Designing a minibinder against the molybdopterin synthase sulfur carrier subunit

The target was the molybdopterin synthase sulfur carrier subunit from Actinomycetota.

Target sequence: MATVLFFAQAREAAGTGMLTSEGSTIAEVMDDLCSRLGTGFAEVAATSRVWRNGEPAGGDDPVGRTDEVAVLPPVSGG

Starting binder sequence: GPTPEETLARVFEFLRNDPKAPDTLVEIAEEHLETAQSMPPEQARRSIRAFLRILRALARENGISIDYLMQ

Predicted structure:
């Protein structure tokens, strides 16, 4: 299970700063989170950047149990 | 050496004084520094370390290096 970190509005929508996920790709992790956290989180996640171990990540990128996945909303105000 | 909390505080101060840093980048750094204070210590440390790696990448996207602060 990988560690998932939430920041800013994603943290507010998730109701926590940190969870774990059993997904084995970024897409699977995000699907798992949206299913568990509901539509409010899913709306924020849809416009968020996703990071793996401090690098931008794509949906097909593999995720292992030592990876840290981060969800960060757009940095623009407003 | 400095704690993850001290490092994030130094990065926040640096970014808020750099004219190349978008306001939202500065705001997210400040918010996480504040939010981490309410986390259990081990969780806070881990979260801050992960966040600092992302801040480094975002800063680089804006032509800003914070590498020397992340010793």
């Amino acid at each position: 299970m990988a560690t998932v970190l939430f920041f800013a509005q994603a943290r507010e929508a998730a109701g926590t700063g940190m969870l774990t996920s059993e997904g084995s790709t970024i897409a699977e992790v995000m699907d798992d989170l949206c299913s568990r956290l509901g539509t409010g989180f899913a709306e924020v996640a849809a416009t968020s950047r996703v990071w793996r171990n401090g690098e931008p990540a794509g949906g097909d990128d593999p995720v292992g149990r030592t990876d840290e996945v981060a969800v960060l909303p757009p940095v623009s105000g407003g | 050496g400095p704690t993850p909390e001290e490092t994030l505080a130094r990065v926040f101060e640096f970014l808020r004084n750099d004219p190349k840093a978008p306001d939202t980048l500065v705001e997210i750094a400040e918010e996480h520094l504040e939010t981490a204070q309410s986390m259990p210590p081990e969780q806070a440390r881990r979260s801050i370390r992960a966040f600092l790696r992302i801040l480094r990448a975002l800063a680089r996207e804006n032509g800003i290096s914070i590498d020397y602060l992340m010793q």

All structures and binding outcomes here were predicted by computer, not measured.

1. The first candidate put valine in place of the binder's Ile28, valine in place of Ser47 and tryptophan in place of Phe51. It was predicted to bind more weakly than the starting design, which remained the running best. On helix 2, Val28 traded target Val75 for Phe7; on helix 3, Val47 met target Glu68 and Trp51 reached target Leu5. The binder shifted, and its Glu31 lost a salt bridge to target Arg11. No single mutation could be blamed.

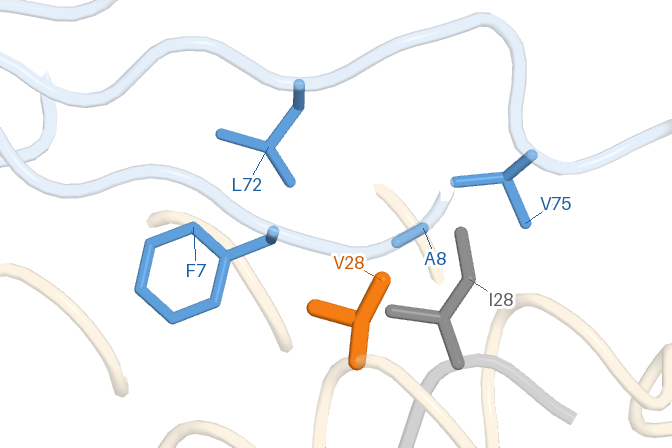
Valine (orange) in place of Ile28 (gray), with target Phe7, Ala8, Leu72 and Val75 (blue). Only one of the repeated predictions is pictured each time, with dashes for its possible hydrogen bonds; the text goes by what most predictions agree on, which may be fewer bonds.

2. With methionine in place of Arg46, the modelled complex was about as tight as with the running best, which stayed. On helix 3, the arginine had hydrogen-bonded to target Thr3 and paired with target Glu68, whereas methionine lay against target Met18. Those polar links seemed dispensable, or the new hydrophobic contact offset their loss.

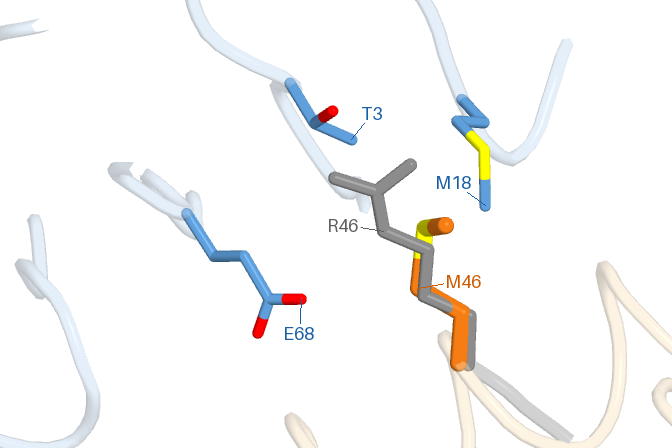
Methionine in place of Arg46, with target Thr3, Met18 and Glu68.

3. With alanine in place of Thr35, the binder showed a large gain in predicted affinity and became the running best. The helix 2 threonine had rested against target Arg11, which alanine only grazed, and binder Arg46 gained contact with target Met18. Alanine favors helices more than threonine does and may have steadied this one, but the contacts alone did not explain so large a gain.

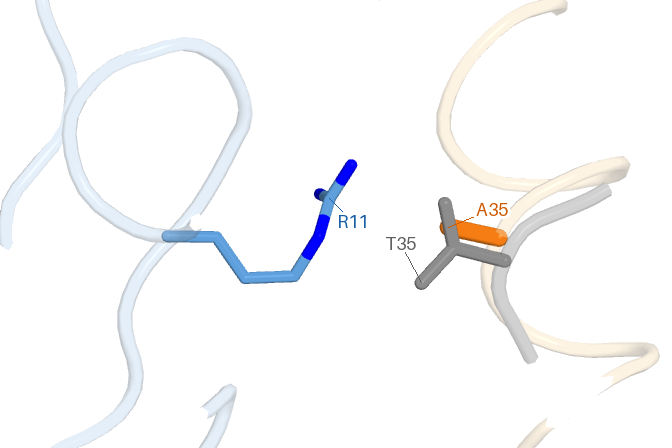
Alanine in place of Thr35, with target Arg11.

4. Methionine in place of Thr24, tyrosine in place of Glu31 and histidine in place of Arg60 together reduced predicted affinity sharply and were dropped. On helix 2, Met24 lacked threonine's hydrogen bonds to the backbone of target Val75 and Ser76. Tyr31 exchanged the salt bridge with target Arg11 for hydrogen bonds to target Ala8 and Glu12. Position 60 made no lasting contact either way, so the lost polar links were the likelier cause.

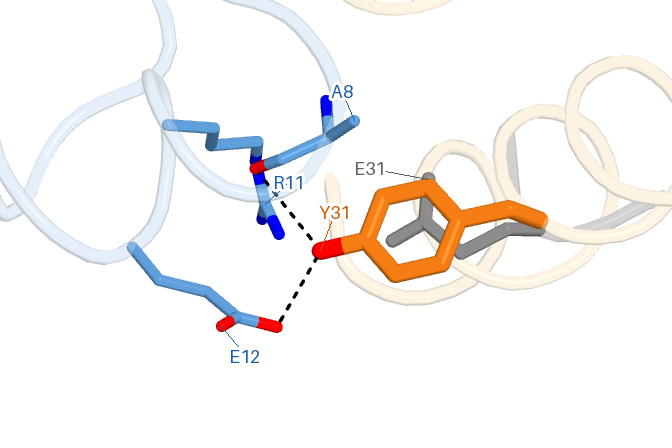
Tyrosine in place of Glu31, with target Ala8, Arg11 and Glu12.

5. The next candidate had glutamate in place of Thr24, phenylalanine in place of Glu31 and methionine in place of Ser47. It was predicted to bind far more weakly than the running best and was set aside. Position 24 again lost its bonds to the target backbone, and position 31 its salt bridge. Nonpolar contacts, from Phe31 to target Ala8 and from Met47 to target Phe7, apparently could not compensate.

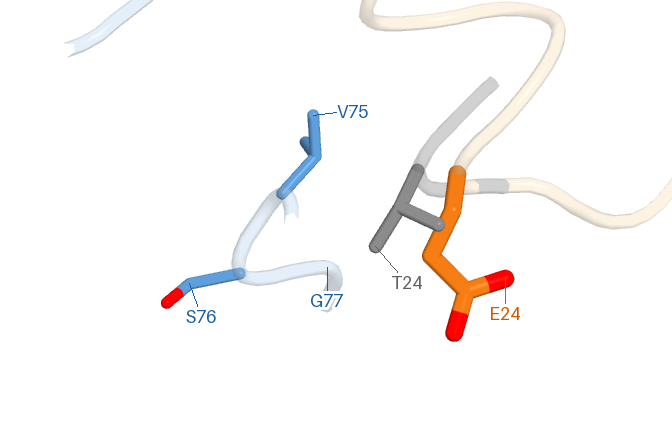
Glutamate in place of Thr24, with target Val75, Ser76 and Gly77.

6. The complex bearing asparagine in place of Ala50 was predicted to be tighter, and this candidate became the running best. From helix 3, alanine had scarcely reached target Leu5 and Glu68. The longer, polar asparagine hydrogen-bonded to that glutamate and settled against the target's loop at Asn53 and Gly54, plausibly explaining the gain. The binder also shifted, bringing its Ile28 onto target Phe7.

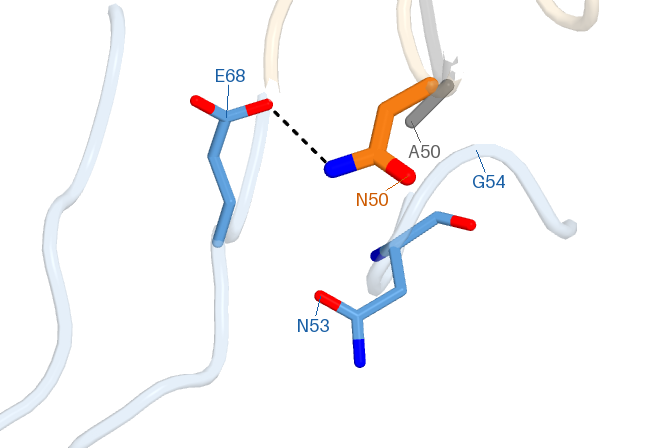
Asparagine in place of Ala50, with the old binder overlaid on the new pose beside target Asn53, Gly54 and Glu68.

7. With lysine in place of Gln37, predicted affinity was level with the running best, so the mutation was not kept. Neither side chain at this helix 2 position engaged the target consistently, which probably left the added charge without a partner.

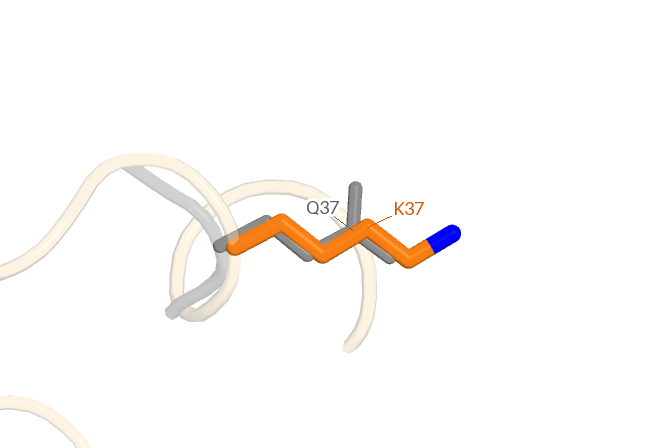
Lysine in place of Gln37, with no target residue near enough to draw.

8. Tryptophan in place of Glu27 was computed to be affinity-neutral and was not retained. This helix 2 glutamate had touched target Ala8 and sat near the like charge of target Glu12. Tryptophan removed that charge and lay against both, but binder Ile54 lost contact with target Leu72, so gains and losses may have cancelled.

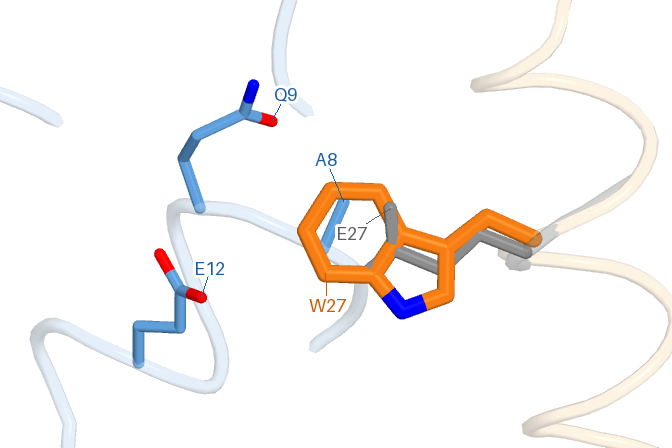
Tryptophan in place of Glu27, with target Ala8, Gln9 and Glu12.

9. Another candidate combined alanine in place of Pro22, valine in place of Glu27 and tyrosine in place of Glu31. Its predicted binding was weaker, and the running best stood. The binder's loop proline had covered target Val75, Ser76 and Gly77, whereas neither Ala22 nor Val27 held a contact. Tyr31 still touched target Phe7 and Arg11, but lost the salt bridge and a hydrogen bond to the backbone of target Ala8. Any of these losses could have mattered.

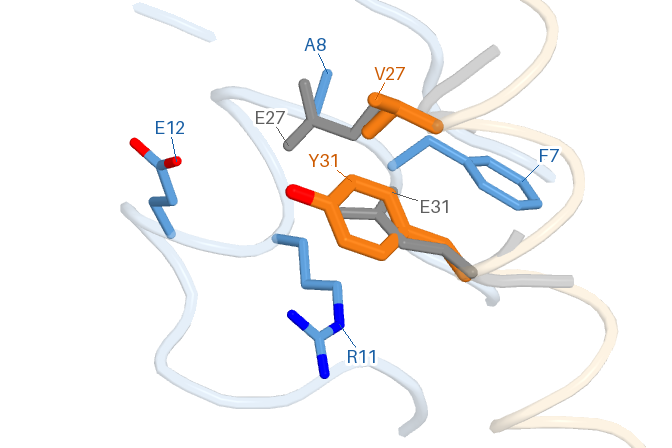
Tyrosine in place of Glu31 and valine in place of Glu27, with target Phe7, Ala8, Arg11 and Glu12.

10. With glutamine in place of Glu31, alanine in place of His32 and tyrosine in place of Ala35, the modelled complex was tighter, and all three mutations entered the running best. Gln31 gave up the salt bridge but kept the bond to target Ala8, while Ala32 largely withdrew from target Phe7. Where Ala35 had only brushed target Met18, Tyr35 lay across target Leu5, Phe7 and Gly17 and hydrogen-bonded to the backbone of Phe6 and Gly17. The smaller residue at 32 may have made room for the ring, though no mutation's share was isolated.

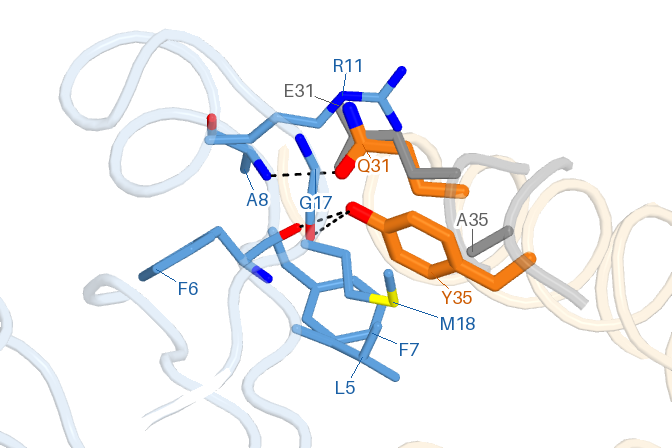
Glutamine in place of Glu31 and tyrosine in place of Ala35, with target Leu5, Phe6, Phe7, Ala8, Arg11 and Gly17.

11. With tryptophan in place of Ile28, serine in place of Tyr35 and leucine in place of Asn62, the binder lost predicted affinity and was discarded. Trp28 added contacts with target Pro73 and Val75, while Leu62 lost asparagine's faint touch on the target. Ser35 hydrogen-bonded to target Arg11 but surrendered all of tyrosine's contacts, a loss that may have outweighed the extra packing at 28.

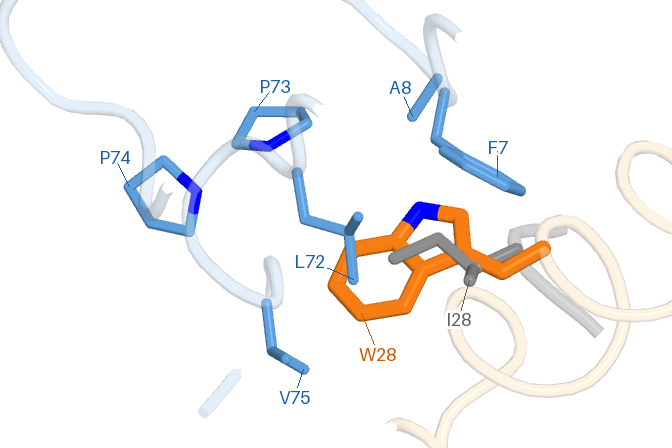
Tryptophan in place of Ile28, with target Phe7, Leu72, Pro73 and Val75.

12. Next came glutamine in place of Glu27, leucine in place of Ile28 and valine in place of Gln31. This candidate was expected to bind more weakly than the running best and was dropped. Leu28 preserved contact with target Phe7 and Leu72, but Gln27 let go of target Ala8. The short, nonpolar Val31 lost both target Arg11 and the hydrogen bond to Ala8, a plausible source of the decline.

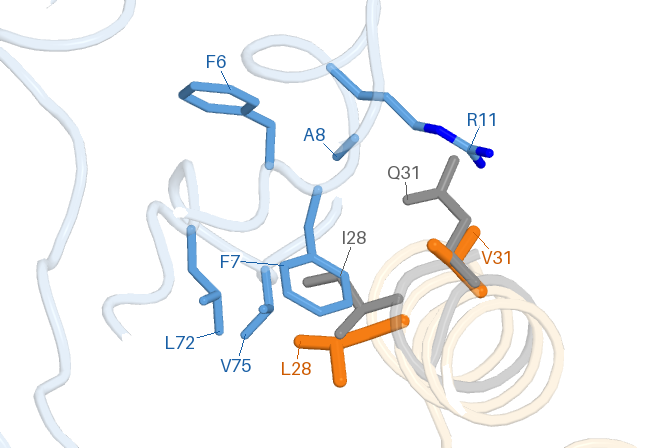
Leucine in place of Ile28 and valine in place of Gln31, with target Phe7, Ala8, Arg11 and Leu72.

13. The complex bearing valine in place of Glu27, threonine in place of Ile28 and valine in place of Met39 was predicted to be about as tight, leaving the running best unchanged. Positions 27 and 28 kept their partners, and loop position 39 lost only marginal contacts. Binder Tyr35 lost its hydrogen bonds and its contact with target Phe7, so either these were not essential or new packing, such as binder Leu58 on target Trp51, compensated.

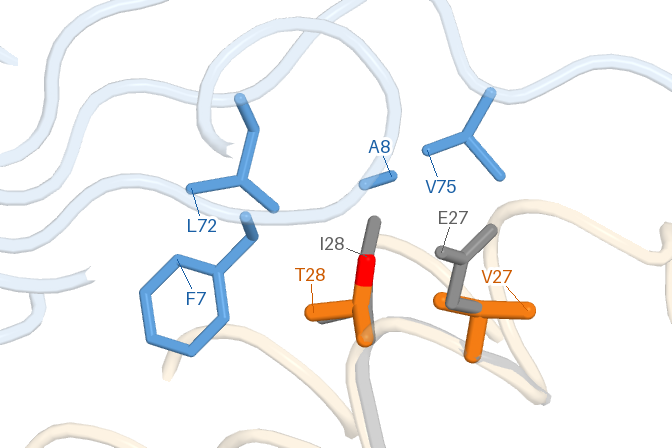
Threonine in place of Ile28 and valine in place of Glu27, with target Phe7, Ala8, Leu72 and Val75.

14. Tyrosine in place of Gln31, arginine in place of Ser47 and valine in place of Phe51 together reduced computed affinity and were not kept. Arg47 turned a hydrogen bond with target Glu68 into a salt bridge. However, Tyr31 lost the bond to target Ala8, and Val51 fell short of target Leu5 and Phe7, suggesting that the new charge pair could not repay those losses.

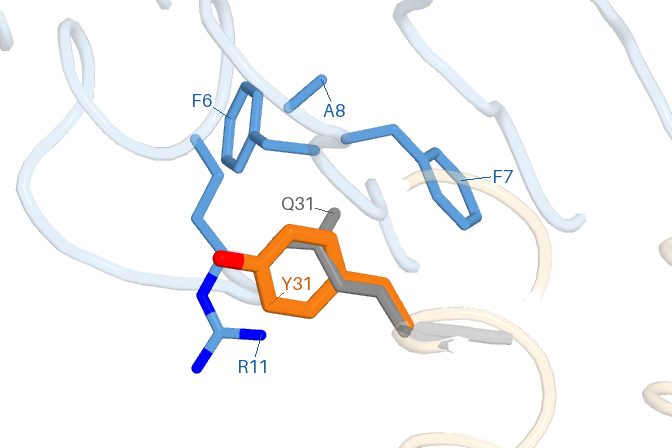
Tyrosine in place of Gln31, with target Phe6, Phe7, Ala8 and Arg11.

15. With valine in place of Ala57, predicted affinity roughly matched the running best, which was retained. Both side chains leaned from helix 3 onto target Trp51, and the extra nonpolar bulk apparently added little.

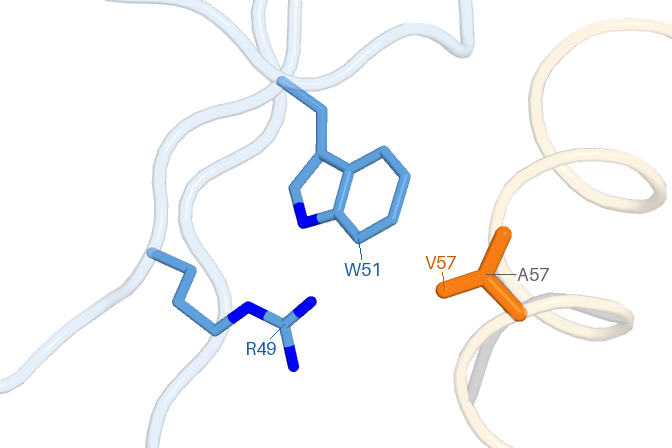
Valine in place of Ala57, with target Arg49 and Trp51.

16. Glutamate in place of Gln31 was predicted to be affinity-neutral and was not adopted. It restored the salt bridge with target Arg11 while keeping the contact with target Phe7 and the bond to Ala8. In this setting, charge seemed to matter less than the shape and hydrogen bonding the two side chains shared.

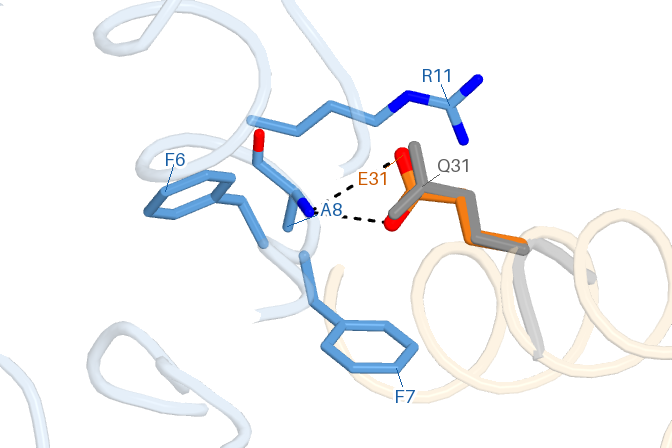
Glutamate in place of Gln31, with target Phe6, Phe7, Ala8 and Arg11.

The overall best was candidate 10, which differed from the start at Gln31, Ala32, Tyr35 and Asn50. It was predicted to bind far more strongly than the starting design, with a confidently modelled interface.

Final binder sequence: GPTPEETLARVFEFLRNDPKAPDTLVEIAEQALEYAQSMPPEQARRSIRNFLRILRALARENGISIDYLMQ

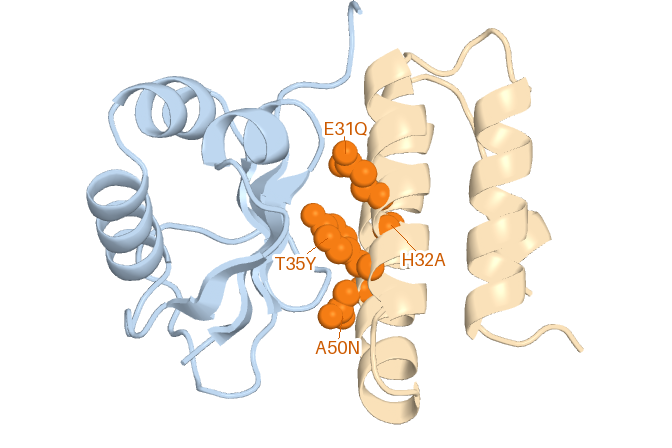
The final complex, with the target pale blue, the binder pale orange and side chains that differ from the start as orange spheres.

The predictions favored a binder that covered the target's hydrophobic Leu5, Phe7, Trp51 and Leu72, here with Ile28, Tyr35, Phe51 and Ile54, and placed hydrogen bonds alongside. The clearest single gains came from asparagine at binder position 50, reaching target Glu68, and alanine in place of Thr35. Tyrosine at 35 did better still when accompanied by Ala32 and Gln31. Position 31 suited glutamine or glutamate, bonded to the backbone of target Ala8, while binder Pro22 and Thr24 seemed worth keeping against target Val75.

The predictions disfavored candidates with aromatics or valine at binder position 31, serine at 35, or replacements for Pro22, Thr24 or Phe51, although all these came alongside other mutations. Extra bulk at 27 or 57 and added charge at 37 brought no predicted benefit.